Researcher: The target is a Chloroflexota protein with a phospholipase/carboxylesterase/thioesterase domain. The site spans helices, strands and loops, and the binder is a nanobody, numbered sequentially rather than by an antibody scheme.

Target: MKAKQIQGRSLLYLAIEPDDFSPDNPLPLIILLHGFGASMADLASLSMAFKSEGYVFVFPNAPIPIQVGPGLSGYAWTPPRESGSDTEDSEERAEEALDTLFEEVMERYNVEPGNVLLGGFSQGGMMSYRCGLIRPDLFAGLIIMSSRVSSPDAIRDRLPEDRSQPIFVSHGTSDMMIPISGGRDSRDFLEAEGYTFEYHEYPMGHEITQQVLDDMVAWTNNVLPPGGQD

Starting nanobody: EVQLVESGGGLVQPGGSLTLSCAASGSSISGYIMAWYRQAPGKKRELVAGINSNGVTLYMDSVKGRFTISRDNAKNSVYLQMNSLRAEDTAVYYCAAKPFGSAALGHYWGQGTLVTVSS

Predicted starting complex, target first:
Amino acid sequence: MKAKQIQGRSLLYLAIEPDDFSPDNPLPLIILLHGFGASMADLASLSMAFKSEGYVFVFPNAPIPIQVGPGLSGYAWTPPRESGSDTEDSEERAEEALDTLFEEVMERYNVEPGNVLLGGFSQGGMMSYRCGLIRPDLFAGLIIMSSRVSSPDAIRDRLPEDRSQPIFVSHGTSDMMIPISGGRDSRDFLEAEGYTFEYHEYPMGHEITQQVLDDMVAWTNNVLPPGGQD
Amino acid sequence: EVQLVESGGGLVQPGGSLTLSCAASGSSISGYIMAWYRQAPGKKRELVAGINSNGVTLYMDSVKGRFTISRDNAKNSVYLQMNSLRAEDTAVYYCAAKPFGSAALGHYWGQGTLVTVSS
Repeated sequence: MKAKQIQGRSLLYLAIEPDDFSPDNPLPLIILLHGFGASMADLASLSMAFKSEGYVFVFPNAPIPIQVGPGLSGYAWTPPRESGSDTEDSEERAEEALDTLFEEVMERYNVEPGNVLLGGFSQGGMMSYRCGLIRPDLFAGLIIMSSRVSSPDAIRDRLPEDRSQPIFVSHGTSDMMIPISGGRDSRDFLEAEGYTFEYHEYPMGHEITQQVLDDMVAWTNNVLPPGGQD
Repeated sequence: EVQLVESGGGLVQPGGSLTLSCAASGSSISGYIMAWYRQAPGKKRELVAGINSNGVTLYMDSVKGRFTISRDNAKNSVYLQMNSLRAEDTAVYYCAAKPFGSAALGHYWGQGTLVTVSS
């Protein structure tokens, strides 16, 4: 596997490809969105949990720079709540940037609609709900890690008739950043809206453990099998 | 909790070689993804190479073929062999240990070791 940093039309991103990748033999695509204050490289190591050479991975860098310490920069999809900024406007701008990225990376890797997984951690999971629930034609499934539905009424109005899109949800019972009630409220939202999904709670904090990765990879193998080999 | 200490940085001529070491203590690294990052002056911290518990490796395209990451779980250590060094490789190099997919704030980081490639 090899990694490339690419300046896209809307977002900087990290792409991870098989060493011998060719667009003539396209692979399934996995797009993972990082959390608040992180960067495009944060989730890149998750690619190593999947079948080697079976996928192309894309890790977009969120557009808003955030200072996370002296000499340390992170990025966010929307500003901190304390900033007083309009969250809906920021979410719309982030969604537009991501839509542009999705078109770009699908063209680059010659990926057909329905052969893409979208997922994310924390704030990246919120954006995955926002961008992904409305596009079951594009995304074969969603991966939601330690997150919640941030604007359930707004999202409900946008939901498609097709509620069969597979969704994998993980959450820590001791999560101090997004309390377990946020995960459970999102579970209840998905149930009320007629989705069938996997929901897993783990004895962990605001994190992704090896057990989450094992369960997520098993789910992925079923929903979007690795390419190139049986 | 894992603690990481990097060593092996220094001054080297272009085309030269260095081996960086990362000694871990407090916990076994056998269940962790281990990685090397670097930060050049005025730039963002960037991934250089990673290695999972099964020995599967990942390299940034800019270093692939020149750098080799390895791990020795018995010594609780990770290494970065850097060959054919270039001026643009000048940076502080950080070892990182991560339970899979933790937010950036959940990485275990070393203090860093400076590599200077001087023409």

Modeller: Every structure and outcome here comes from prediction, and none from measurement. The starting nanobody has no reliable placement on the target. Each mutant is compared with the parent sequence, meaning the best design so far.

Researcher: What does N52M do in the binder's CDR2 loop?

Modeller: It is predicted to be harmless, with no gain, so the parent sequence stays. A flexible, nonpolar methionine replaces a polar amide, and the placement remains uncertain.

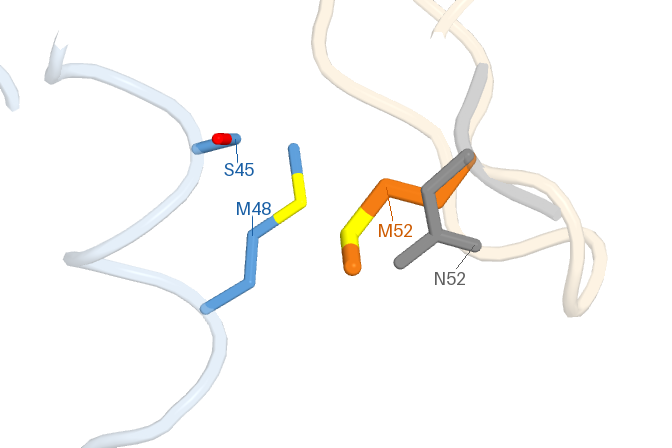
N52M near target S45 and M48, with the old binder overlaid on the new pose, the old side chain gray, the new one orange and target residues blue. The close-ups each come from a single predicted structure, whose polar contacts are dashed; only those that persist from model to model count as bonds in the text.

Researcher: And L58P with Y59L, also in CDR2?

Modeller: The predicted effect is negative. Proline constrains the backbone and leucine replaces an aromatic ring, but there are no dependable contacts to implicate either.

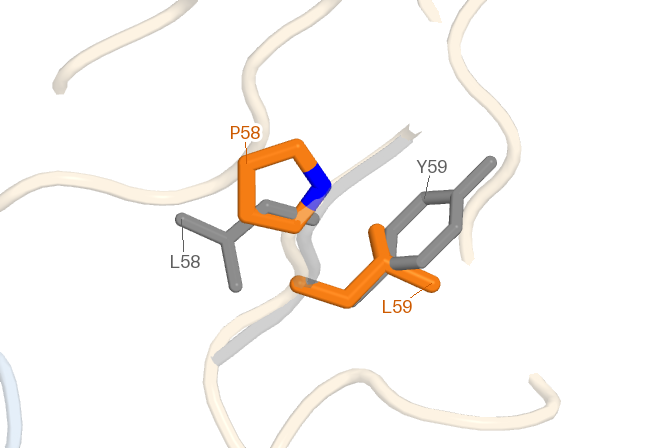
L58P and Y59L, with the old binder overlaid on the new pose and no target residue near enough to draw.

Researcher: What about F100M and S102Y in CDR3?

Modeller: That pair is predicted to be harmful. The loop loses a ring at one position and gains one at another, without finding a clear pose.

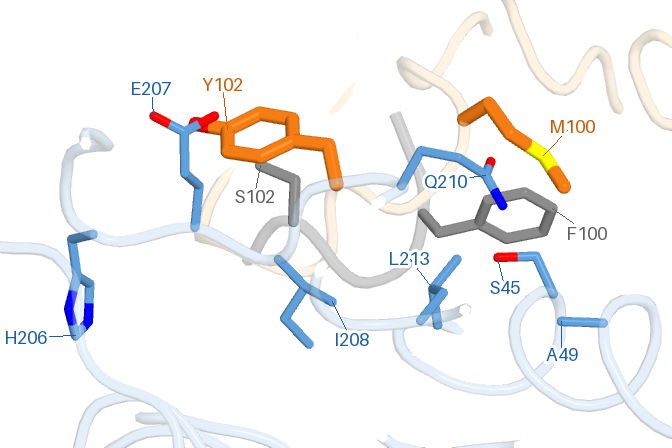
F100M and S102Y, with target residues including S45, I208, Q210 and L213.

Researcher: How does L58E fare alone?

Modeller: Its predicted effect is negative. This position may prefer a hydrophobic side chain to a charged one, though the pose is too uncertain to show why.

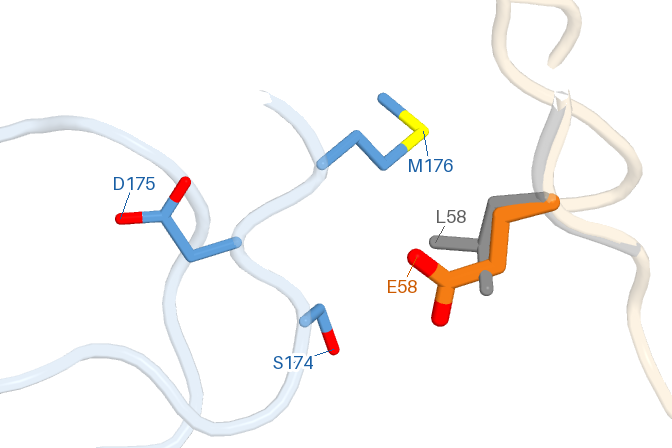
L58E near target S174, D175 and M176, with the old binder overlaid on the new pose.

Researcher: And L58D combined with G101A in CDR3?

Modeller: Together they are predicted to be harmful. A shorter acid enters position 58 while CDR3 loses a flexible glycine. Placement stays unresolved, and their effects cannot be separated.

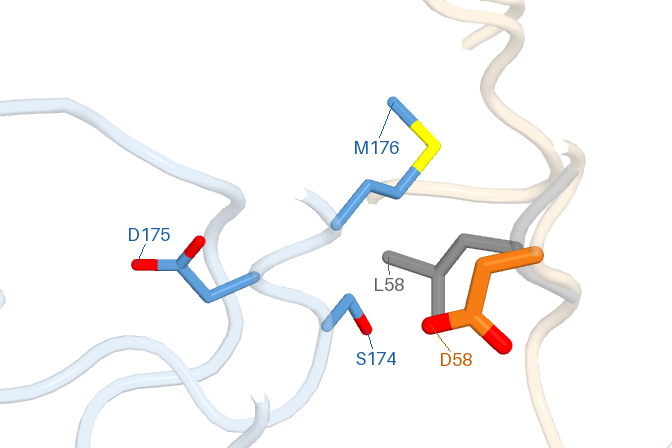
L58D near target S174, D175 and M176, with the old binder overlaid on the new pose.

Researcher: What happens with N52Y in CDR2 and K98Y in CDR3?

Modeller: The effect is predicted to be negative. Bulky rings replace an amide and a positive charge, with no trustworthy interface to explain the result.

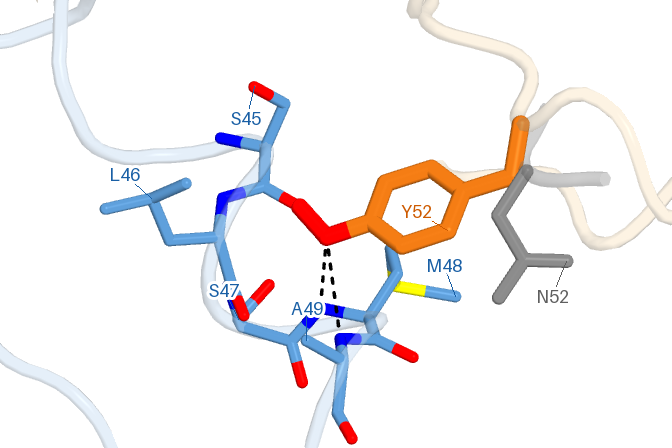
N52Y, with target residues S45 through A49.

Researcher: How about F100E with G101A?

Modeller: This combination is predicted to be harmful. Trading a ring for an acid could matter, as could stiffening CDR3, but the uncertain pose settles neither.

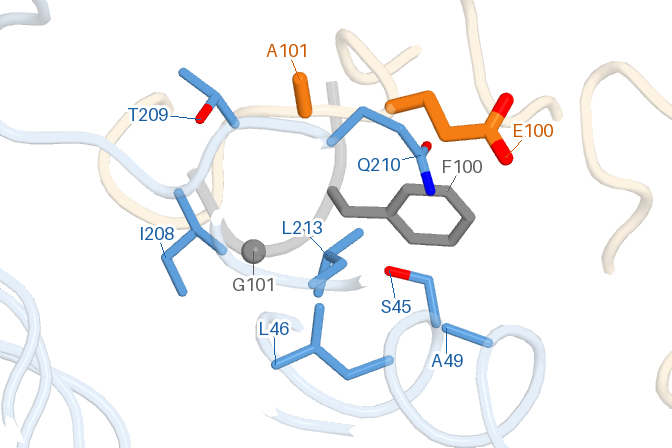
F100E and G101A, with target residues including L46, I208, Q210 and L213.

Researcher: And N52W with L58A?

Modeller: The predicted effect is negative. One CDR2 side chain grows and another shrinks, and again no credible pose emerges.

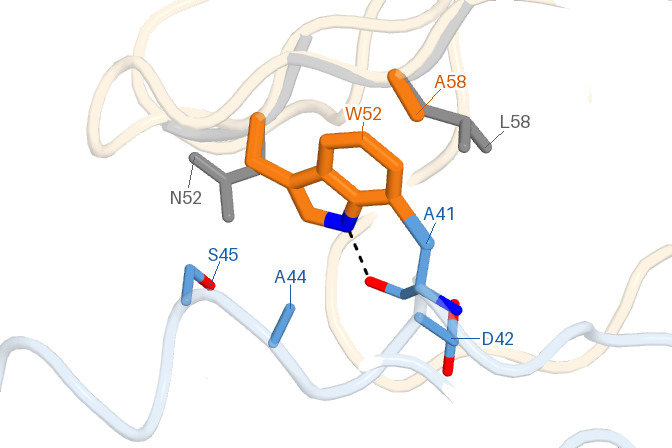
N52W and L58A near target A41, D42, A44 and S45, with the old binder overlaid on the new pose.

Researcher: What comes of L58Y with Y59N?

Modeller: They are predicted to be harmful, so the starting nanobody is still the parent sequence. Tyrosine effectively moves back one position, and no reliable contacts account for the decline.

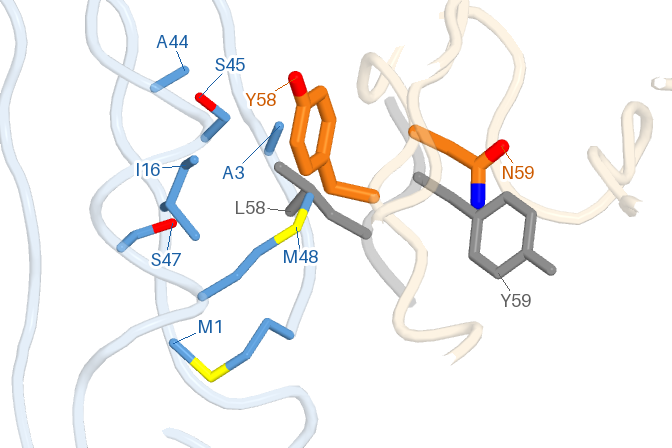
L58Y and Y59N, with target residues including A3, I16, A44 and M48.

Researcher: What does F100Y do?

Modeller: Its predicted effect is positive, and it is carried forward. Where phenylalanine had no assignable partners, the binder's Y100 rests against target helix residues Q210 and L213. Tyrosine keeps the ring and adds a hydroxyl, which plausibly suits a surface that is partly polar and partly hydrophobic, although no hydrogen bond from it is evident.

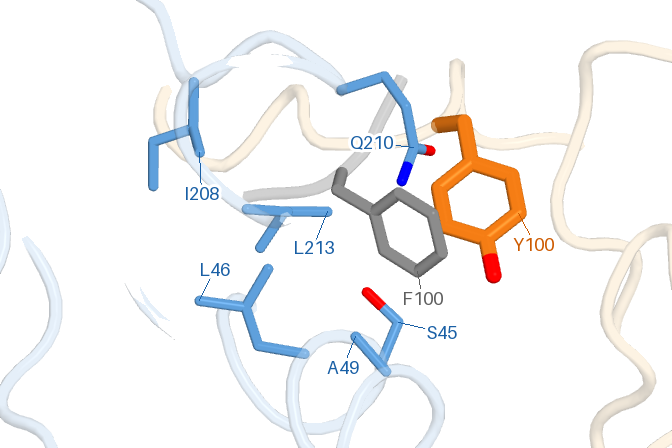
F100Y, with target S45, L46, A49, I208, Q210 and L213.

Researcher: And H107Y, further along CDR3?

Modeller: That mutation is predicted to be very helpful and joins the parent sequence. Histidine makes no consistent target contact, whereas Y107 hydrogen bonds to target D42. The longer side chain probably brings a donor within reach of that acid.

Contacts change elsewhere too. The binder's framework R45 gains a backbone-to-backbone hydrogen bond with target G71, while its L58 and Y100 settle against target A44 and S45, respectively. Hydrogen bonds are lost from binder K44 to target Y75 and from binder K64 to the backbone of target M1. The gain may therefore reflect a wider adjustment of the interface.

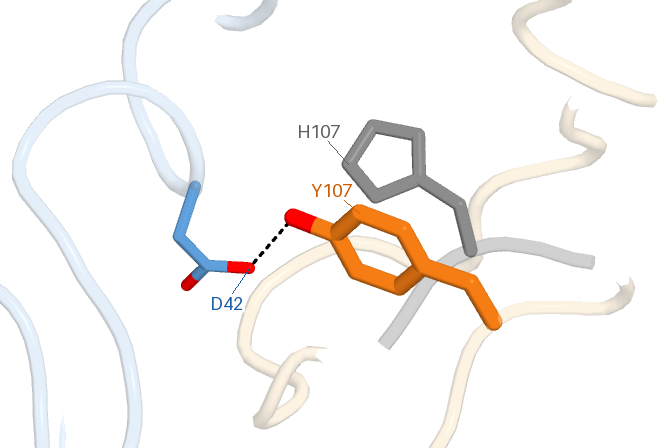
H107Y, with target D42.

Researcher: What about I33V in CDR1 with S102R in CDR3?

Modeller: The predicted effect is positive, and both are kept. The smaller valine lies against target S45 as isoleucine did. Arginine, like the serine before it, only grazes target D42, so there is no salt bridge to credit. Binder K64 regains its hydrogen bond to the backbone of target M1, which may contribute, but neither mutation can be singled out.

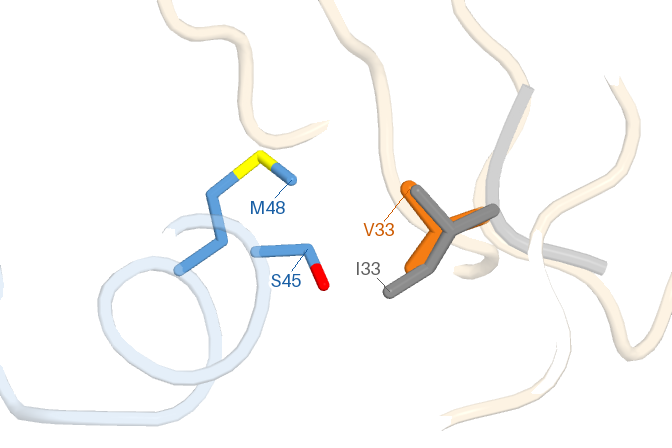
I33V, with target S45 and M48.

Researcher: How does N52V fare in this background?

Modeller: It is predicted to be very harmful and is dropped. The binder's N52 both nestles against target M48 and hydrogen bonds to its backbone. Valine keeps the packing but has no side-chain donor, so the lost bond is the likely cost. Methionine also lacks a donor, yet N52M is harmless in the starting nanobody, perhaps because that design has no settled interface to disrupt.

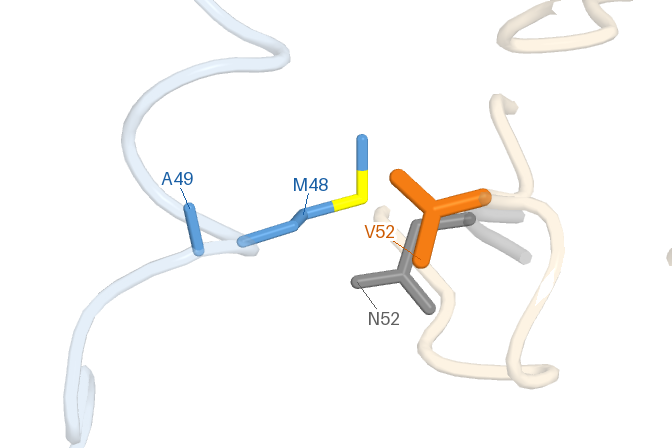
N52V, with target M48 and A49.

Researcher: And I51V in CDR2 with L105S in CDR3?

Modeller: The pair is predicted to be helpful, and both enter the parent sequence. Binder position 51 only brushes target M48 before and after. L105 sits against target loop residues V68 and L72, which the small, polar serine hardly reaches. Reduced packing does not explain an improvement, and neither mutation appears alone.

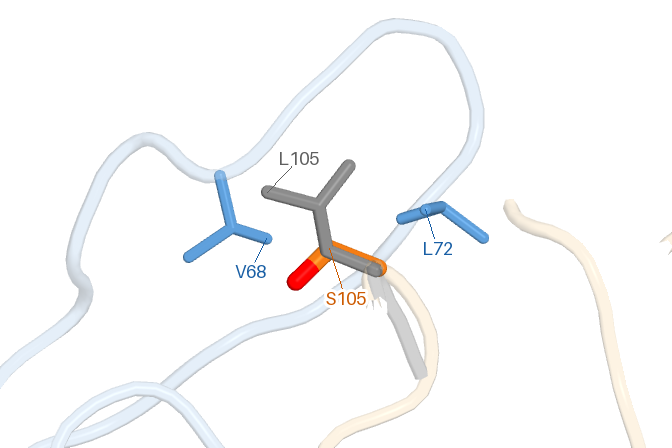
L105S, with target V68 and L72.

Researcher: Which design comes out best overall?

Modeller: The one carrying I33V, I51V, F100Y, S102R, L105S and H107Y. Their combined predicted effect is strongly positive relative to the start, and the interface is modelled with confidence.

Final nanobody: EVQLVESGGGLVQPGGSLTLSCAASGSSISGYVMAWYRQAPGKKRELVAGVNSNGVTLYMDSVKGRFTISRDNAKNSVYLQMNSLRAEDTAVYYCAAKPYGRAASGYYWGQGTLVTVSS

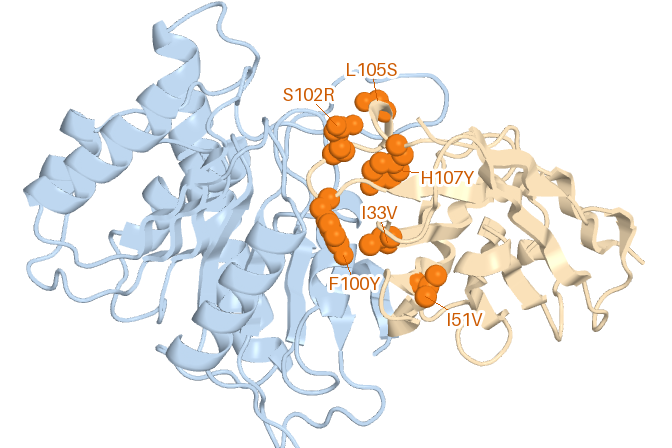
The whole final complex, with the target pale blue, the binder pale orange and side chains that differ from the start as orange spheres.

Researcher: So what does this target want from a binder?

Modeller: The predictions favor tyrosine at binder position 107, hydrogen bonding to target D42, and at 100, where it finally lies against target S45, L46, I208 and L213. They also favor asparagine at 52, bonding to the backbone of target M48. Single mutations support all three.

Hydrophobic binder residues V33, V56 and L58 gather around that same methionine, while the small A103 and A104 meet target A38 and L72. Backbone hydrogen bonds join binder Y59 and D61 to target A3, and binder R45 to target G71. The framework's K64 adds a salt bridge with target D19.

The predictions argue against removing the hydrogen bond at 52 once the interface has formed. They also favor keeping leucine at 58 and a ring at 100: every mutant lacking either fares worse, although that evidence comes from uncertain poses and mostly paired mutations.